# Reshaping a nanobody on the Termititenax ribonuclease P protein component

The surface this binder covers is a mixed patch of the target: exposed strand, neighbouring loops and pieces of helix, with greasy side chains lying close to charged ones. The target is the ribonuclease P protein component from Termititenax. The protein part of ribonuclease P assists the RNA that trims precursor tRNAs.

No laboratory measurements stand behind what follows; the structures and the binding effects are all computational predictions.

Target sequence: MLKTLTRQSDFQTVYETGRKQVSRSFVLFYLPHAEFRYAVVASKKTIGNAVHRNRAKRLLRELVRSTAAPLLSGRQAGYLTLVARAAVLKTGLEQMKEELAKCLKNWLSD

Starting nanobody: QVQLQESGGGLVQAGGSLRLSCAASGNSRYMKIMGWYRQAPGKEREFVAAIDRDGAAGYADSVKGRFTISRDNAKNTVYLQMNSLKPEDTAVYYCASWSNRYWGQGTQVTVSS

The predicted pose of the binder on its target:
Amino acid sequence: MLKTLTRQSDFQTVYETGRKQVSRSFVLFYLPHAEFRYAVVASKKTIGNAVHRNRAKRLLRELVRSTAAPLLSGRQAGYLTLVARAAVLKTGLEQMKEELAKCLKNWLSD
Amino acid sequence: QVQLQESGGGLVQAGGSLRLSCAASGNSRYMKIMGWYRQAPGKEREFVAAIDRDGAAGYADSVKGRFTISRDNAKNTVYLQMNSLKPEDTAVYYCASWSNRYWGQGTQVTVSS
Repeated sequence: MLKTLTRQSDFQTVYETGRKQVSRSFVLFYLPHAEFRYAVVASKKTIGNAVHRNRAKRLLRELVRSTAAPLLSGRQAGYLTLVARAAVLKTGLEQMKEELAKCLKNWLSD
Repeated sequence: QVQLQESGGGLVQAGGSLRLSCAASGNSRYMKIMGWYRQAPGKEREFVAAIDRDGAAGYADSVKGRFTISRDNAKNTVYLQMNSLKPEDTAVYYCASWSNRYWGQGTQVTVSS
């Protein structure tokens, strides 16, 4: 089961002090930690109404489950936040998986 | 392929400060994320802090605000500045790299009340 960032202080720390990578479909914030936790964000300003925001969040959660978790579990761990960009709703899921994998492999490269 | 050597441990009074160093040598691909762990007698080894190549750092809740991890990439050295030390911080401190596959021998930190 994938753990989320449940404490506001952890979320704030990732956002304020974590490393930032900008991709076409999302912005990734991360910092190293002993465990893997994540959050997804879709703002009204960037994404629009609640239907669109909920869809964006579901897509980002799927990206984390299918791509981030396999890369981070068992080897490297960290706190991640994915912030939706407008293109998230128009980009194919397989392309978004490649976007995230590239960001994480650049960070974790072994 | 990576060798880690900790230094800087010792005996210090509660409220005091110590700075630990970890000199790393070997293949730099295994030094991208480095960290500190500690083990007190009778307890499991626990996470203290980790830092990536660019300085993004994470901390255990028990040390946030008191400990600072930093690194000097030119010297392949990672530091742990420990302030406001408490007796509960007494432990052997270990440097680790590459998904915790490489470990140093540890340095003892003892905090007296």

Residues are numbered sequentially along each chain, not by an antibody scheme.

On the target, the strand residues R19, Y30, L31, P32 and H33 run through the middle of the site. W107, L108 and S109 lie in a helix, and R75 and Q76 in a loop. In the starting model, the binder's G58 pairs with the target's P32, backbone to backbone. Binder residues A50 and F47 pack on P32 and on H33 and A34. Charge matters too: binder D54 forms a salt bridge with target R19, D61 with R7, and K64 with D10.

Each design below changes the template, meaning the best design so far. An edit is kept only if the new design is predicted to bind better.

## 1. D54G

What happens when the acidic D54, in CDR2, becomes glycine, which has no side chain?

Result: Predicted binding is greatly improved, and D54G joins the template. D54 had a salt bridge with the target's R19; G54 instead offers R19 a hydrogen bond from its backbone. Losing a salt bridge would not normally help, so the contacts here do not explain the gain. The smaller residue may simply fit better.

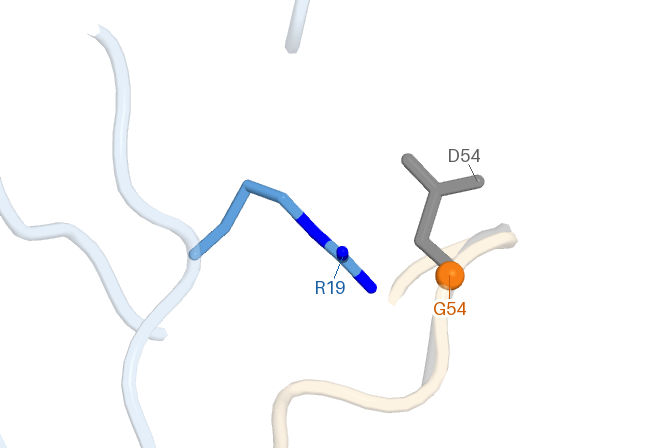
D54G in CDR2 beside target residue R19, with the old side chain gray, the new one orange and the target blue. Each close-up shows one of several predicted models, with close polar atoms joined by dashes; only those that persist from model to model count as bonds in the text.

## 2. A56N

A56 is a small CDR2 residue. Can it be swapped for the larger, polar asparagine?

Result: This design is predicted to bind much worse, so the template keeps A56. The alanine packs on target residues G18 and R19, while N56 keeps only R19. The backbone pairing between the binder's G58 and the target's P32 also disappears. A likely reading is that the bulkier side chain disturbs a close fit.

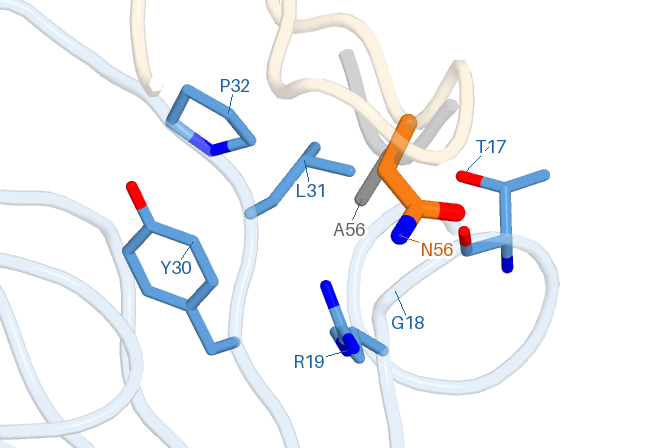
A56N in CDR2, with target residues T17, G18, R19, Y30, L31 and P32.

## 3. W98A and S99F

In CDR3, does it help to shrink W98 to alanine while enlarging its neighbour S99 to phenylalanine?

Result: Predicted binding is greatly reduced, and neither edit is kept. W98 had only a slight contact with the target's Q76, and A98 has no steady one. S99 packed on R75 and its side chain hydrogen-bonded to the backbone of Q76; F99 packs on Q76 without that bond. The binder's I33 also loses its packing on Q76. Since the edits came together, the damage cannot be assigned to either.

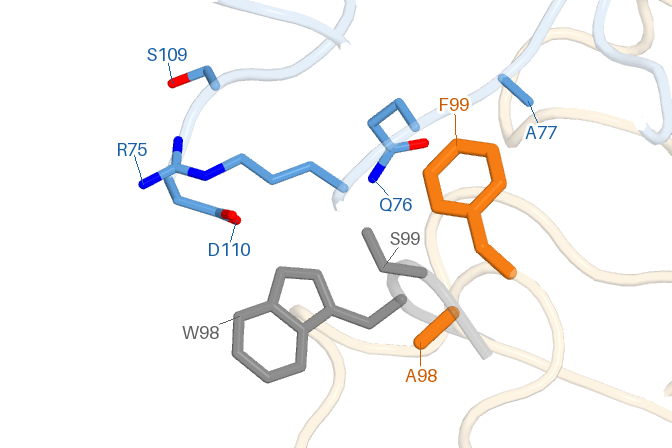
W98A and S99F in CDR3, with target residues R75, Q76, A77, S109 and D110.

## 4. I33S

Does the greasy I33 of CDR1 need to be greasy, or will a small, polar serine do?

Result: The design is predicted to bind worse, and I33 stays. Isoleucine packs on the target's P32 and Q76, whereas S33 just grazes Q76. Serine is probably too small and too polar to replace that greasy contact.

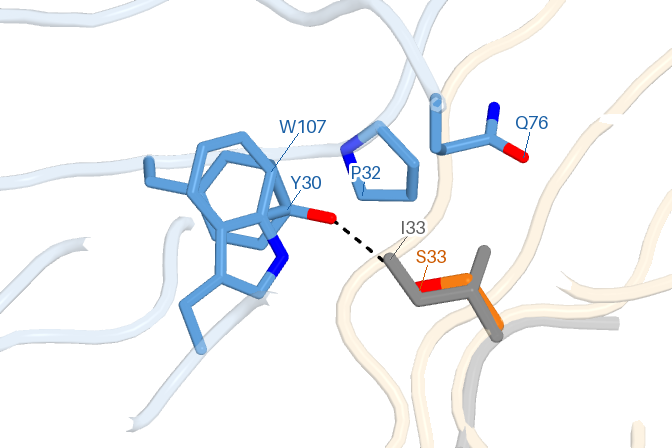
I33S in CDR1, with target residues Y30, P32, Q76 and W107.

## 5. I33F and S97I

If position 33 takes a larger, aromatic phenylalanine, and S97 in CDR3 becomes isoleucine, does the extra greasy surface pay off?

Result: It does not; predicted binding is reduced and the template is unchanged. F33 keeps the contacts with P32 and Q76 and adds W107 and L108 of the target. Position 97 has no steady target contact before or after. The contacts therefore look richer while the prediction gets worse, and they do not say why. Nor can the two edits be separated.

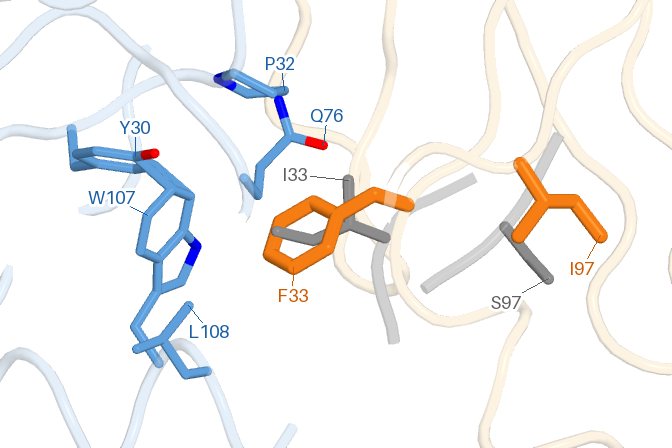
I33F and S97I, with target residues Y30, P32, Q76, W107 and L108.

## 6. A50G and G58Y

Two CDR2 positions change at once: A50 is trimmed to glycine and G58 grows into tyrosine. Can the loop absorb the trade?

Result: Predicted binding falls sharply, and both edits are dropped. In the template, A50 packs on the target's P32 and G58 pairs with the same residue through its backbone. The model of the variant is too uncertain for new contacts to be read. A large side chain at 58 could plausibly crowd the strand, but this pair cannot prove it.

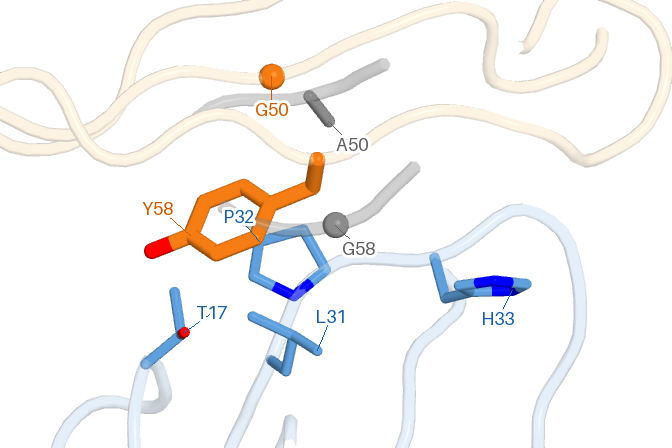
A50G and G58Y in CDR2, with target residues T17, L31, P32 and H33.

## 7. G58A

Now G58 changes alone, and by the smallest step available, to alanine. Is one methyl group tolerable?

Result: Apparently not: the design is predicted to bind much worse, and G58 remains. The template's backbone pairing with P32 can no longer be placed with confidence. With a single edit, the effect belongs to position 58, which suggests there is little room for any side chain there.

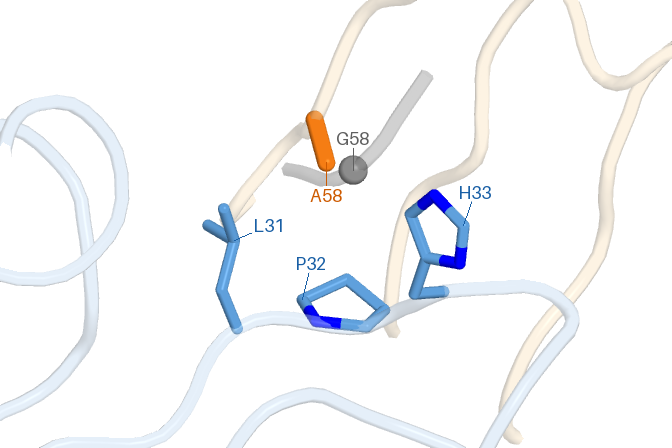
G58A in CDR2, with target residues L31, P32 and H33.

## 8. A50S and D52N

What if two CDR2 residues each change modestly, A50 to serine and D52 to its uncharged relative asparagine?

Result: The prediction is far worse binding, and the template stands. A50 packs on the target's P32, and D52 forms a salt bridge with R19. The variant has no reliably modelled position, so its own contacts are unknown. Asparagine has no charge to offer R19, which may contribute, but the serine could matter as well.

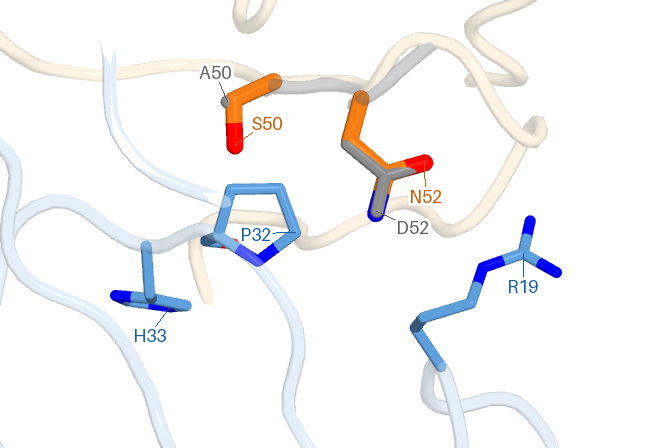
A50S and D52N laid onto the earlier design's pose, with target residues R19, P32 and H33.

## 9. R29K and I51F

R29 in CDR1 becomes lysine, keeping its positive charge, while I51 in CDR2 becomes the larger phenylalanine. Are these swaps mild enough to pass?

Result: They are not, as predicted binding is greatly reduced and neither is kept. Both residues touch the target only lightly in the template, R29 at D110 and I51 at P32. So little contact does not account for so large a drop, and the variant's placement is too uncertain to help. Which edit is responsible stays open.

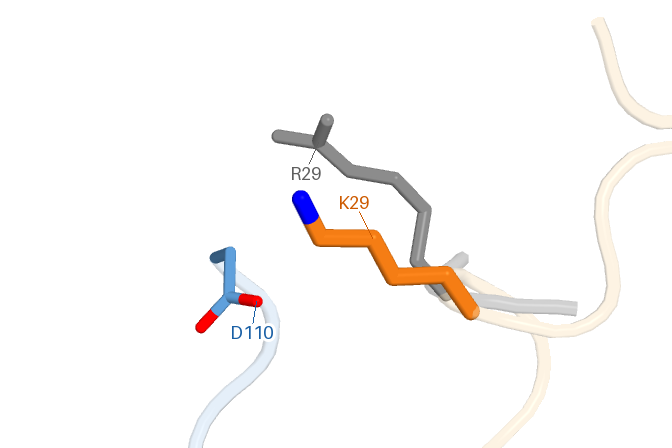
R29K in CDR1 laid onto the earlier design's pose, with target residue D110.

## 10. Y59N

Y59, in CDR2, gives up its aromatic ring for asparagine. Does the interface notice?

Result: This design is predicted to bind worse, so Y59 is retained. Before and after, residue 59 makes the same hydrogen bond to the target's H33, through its backbone rather than its side chain. The listed contact is intact, so it does not explain the loss.

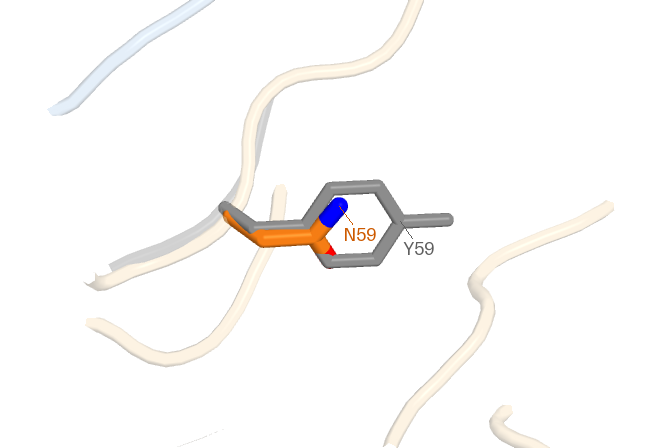
Y59N in CDR2, where no target residue is close enough to be drawn.

## 11. A56T

Position 56 is tried again, this time with threonine, which is branched and smaller than tryptophan or tyrosine but larger than alanine. Is that a better fit?

Result: Predicted binding is reduced, and A56 stays in the template. T56 keeps G18 and R19 and also packs on the target's L31 and P32. Meanwhile, the binder's I33 loses its packing on P32. The added bulk may gain contact locally at the expense of the fit nearby.

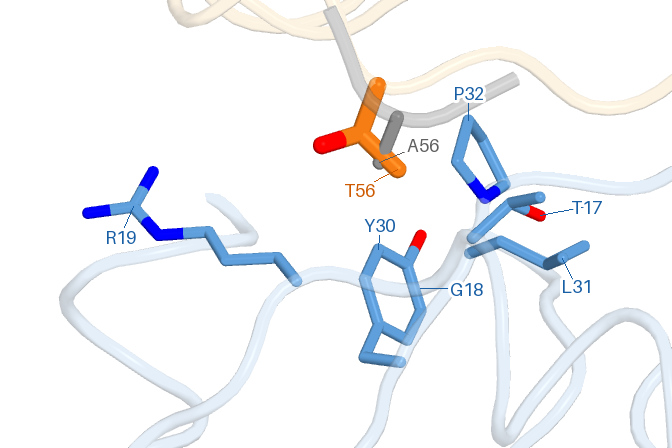
A56T in CDR2, with target residues T17, G18, R19, Y30, L31 and P32.

## 12. I51F and G58I

Would two greasy enlargements in CDR2, I51 to phenylalanine and G58 to isoleucine, strengthen the hold on the strand?

Result: The design is predicted to bind far worse, and both edits are discarded. The template has a light touch from I51 on P32 and the backbone pairing of G58 with that same target residue. Neither can be confidently traced in the variant. Bulk at 58 is a reasonable suspect, though I51F was changed alongside it.

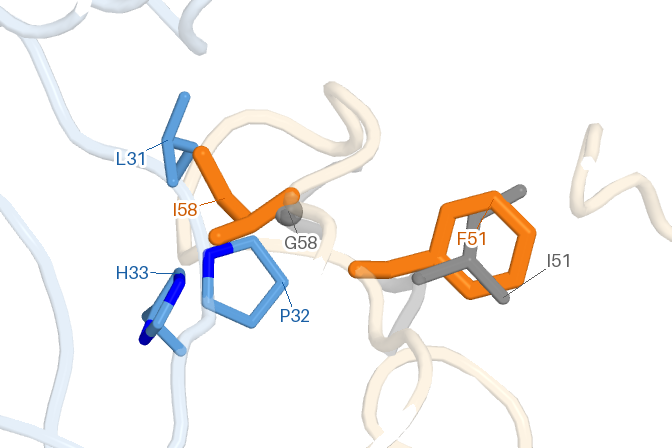
I51F and G58I laid onto the earlier design's pose, with target residues L31, P32 and H33.

## 13. G58S

Could position 58 accept serine, which is small and polar?

Result: Predicted binding drops steeply, and glycine is kept. Once more, the pairing with the target's P32 is not confidently modelled. Serine is small, so its polarity seems to offer no rescue from what is probably a problem of space.

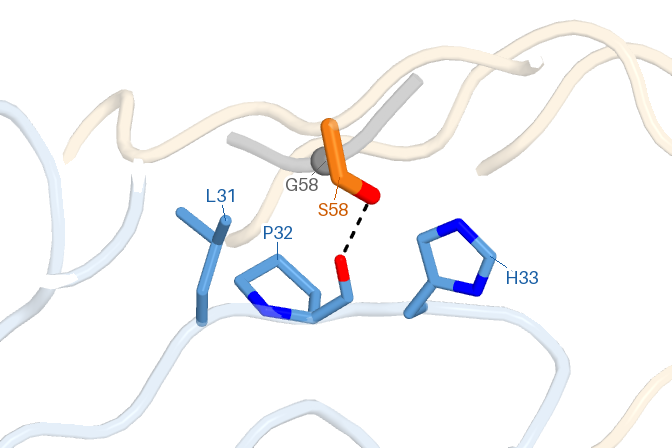
G58S in CDR2, with target residues L31, P32 and H33.

## 14. R53S and N100E

R53 in CDR2 loses its positive charge to serine, and N100 in CDR3 gains a negative one as glutamate. How does this shift in charge fare?

Result: Predicted binding is improved, and both edits enter the template. Neither original residue had a steady target contact. S53 now lightly touches R19, and E100 forms a salt bridge with R75, a match of opposite charges. The binder's W98 also gains packing on P32 and H33 and a backbone hydrogen bond to Q76, though I33 loses Q76. The new salt bridge is an appealing reason, but the edits were not tested apart.

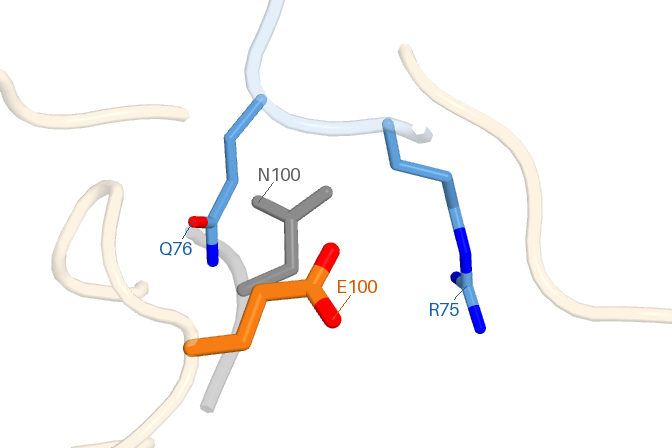
N100E in CDR3, with target residues R75 and Q76.

## 15. D52A and E100A

Working from the updated template, what if two acidic residues, D52 in CDR2 and E100 in CDR3, both become alanine?

Result: The design is predicted to bind much worse, and both acids stay. D52 has a salt bridge with the target's R19 and a hydrogen bond to W107; E100 has its salt bridge with R75. Alanine can make none of these through its side chain. How the loss divides between the two positions is unknown.

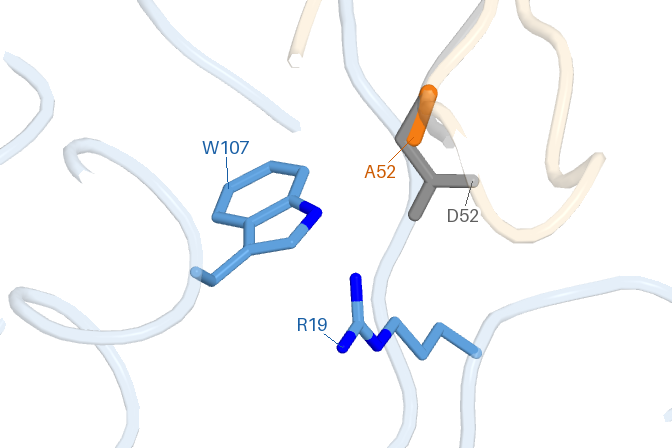
D52A in CDR2 laid onto the earlier design's pose, with target residues R19 and W107.

## 16. D52N

Here D52 changes alone, to asparagine, which is nearly the same size but neutral. Is shape enough?

Result: Shape does not suffice, for predicted binding is greatly reduced and D52 is kept. The variant cannot be placed with confidence, but the template's salt bridge with R19 needs a charge that asparagine lacks. The negative charge is therefore the likely key.

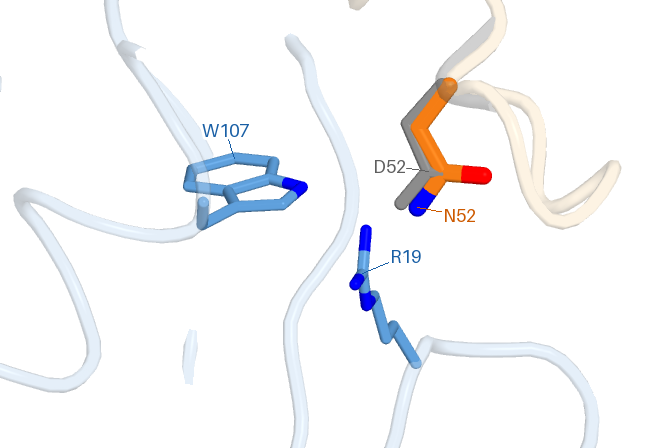
D52N in CDR2 laid onto the earlier design's pose, with target residues R19 and W107.

## 17. I33M

Can methionine, greasy like isoleucine but longer and unbranched, replace I33?

Result: It is predicted to bind worse, and the template holds. I33 packs on the target's P32, W107 and L108; M33 keeps the last two but not P32. The binder's W98 moves onto A34, losing P32 and its hydrogen bond to Q76. Greasy character alone seems insufficient here, and shape probably counts.

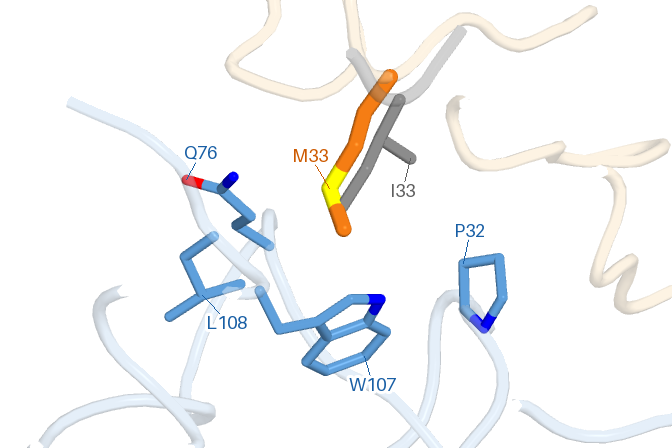
I33M in CDR1, with target residues P32, Q76, W107 and L108.

## 18. Y59A

Finally for CDR2, what if Y59 is cut back to alanine?

Result: Predicted binding is essentially unchanged, so the template is left as it is. The backbone hydrogen bond to the target's H33 survives, which fits a contact that does not rely on the side chain.

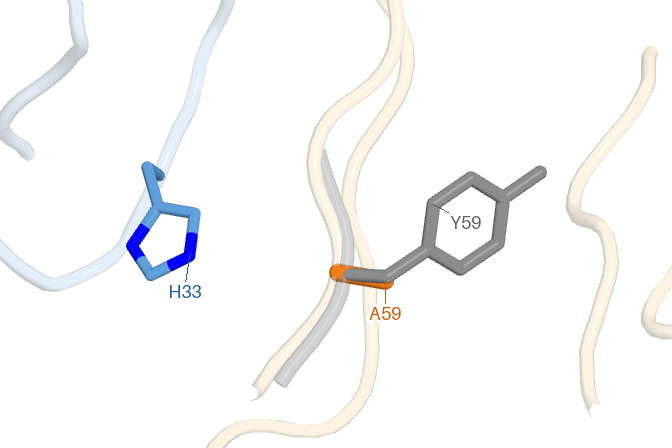
Y59A in CDR2, with target residue H33.

## The best design

The best design is the template from design 14, carrying D54G, R53S and N100E. It is predicted to bind far better than the starting nanobody.

Final sequence: QVQLQESGGGLVQAGGSLRLSCAASGNSRYMKIMGWYRQAPGKEREFVAAIDSGGAAGYADSVKGRFTISRDNAKNTVYLQMNSLKPEDTAVYYCASWSERYWGQGTQVTVSS

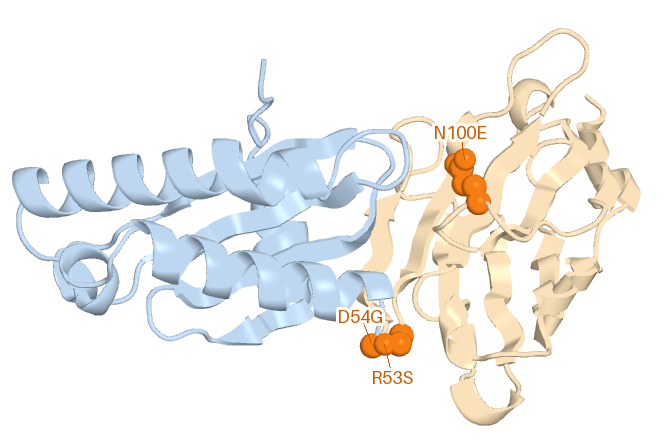
The whole final complex, with the target pale blue, the binder pale orange and the side chains that differ from the start shown as orange spheres.

## What this target wants from a binder

The predictions favor a CDR2 that lies close to the target's strand. Position 58 should be glycine: alanine and serine each failed badly alone, and tyrosine and isoleucine failed in company. Position 56 favors alanine, since asparagine and threonine both did worse. A50 packs on P32, but it was changed only alongside other residues, so its own needs are unsettled.

Acidic side chains suit the target's arginines, though only in the right place. D52, facing R19, should keep its charge, while D54 was better as glycine. E100, facing R75, looks useful, but its share of the gain was never separated from that of R53S.

Position 33 favors isoleucine against P32, W107 and L108. Serine and methionine did worse alone, as did phenylalanine paired with S97I. At position 59 the side chain matters less clearly: alanine was neutral and asparagine harmful, with the same backbone bond in both.

What to avoid, then, is bulk at 56 and 58, neutralizing D52, and assuming that more contact means better predicted binding. F33 and T56 both gained contacts and still lost ground.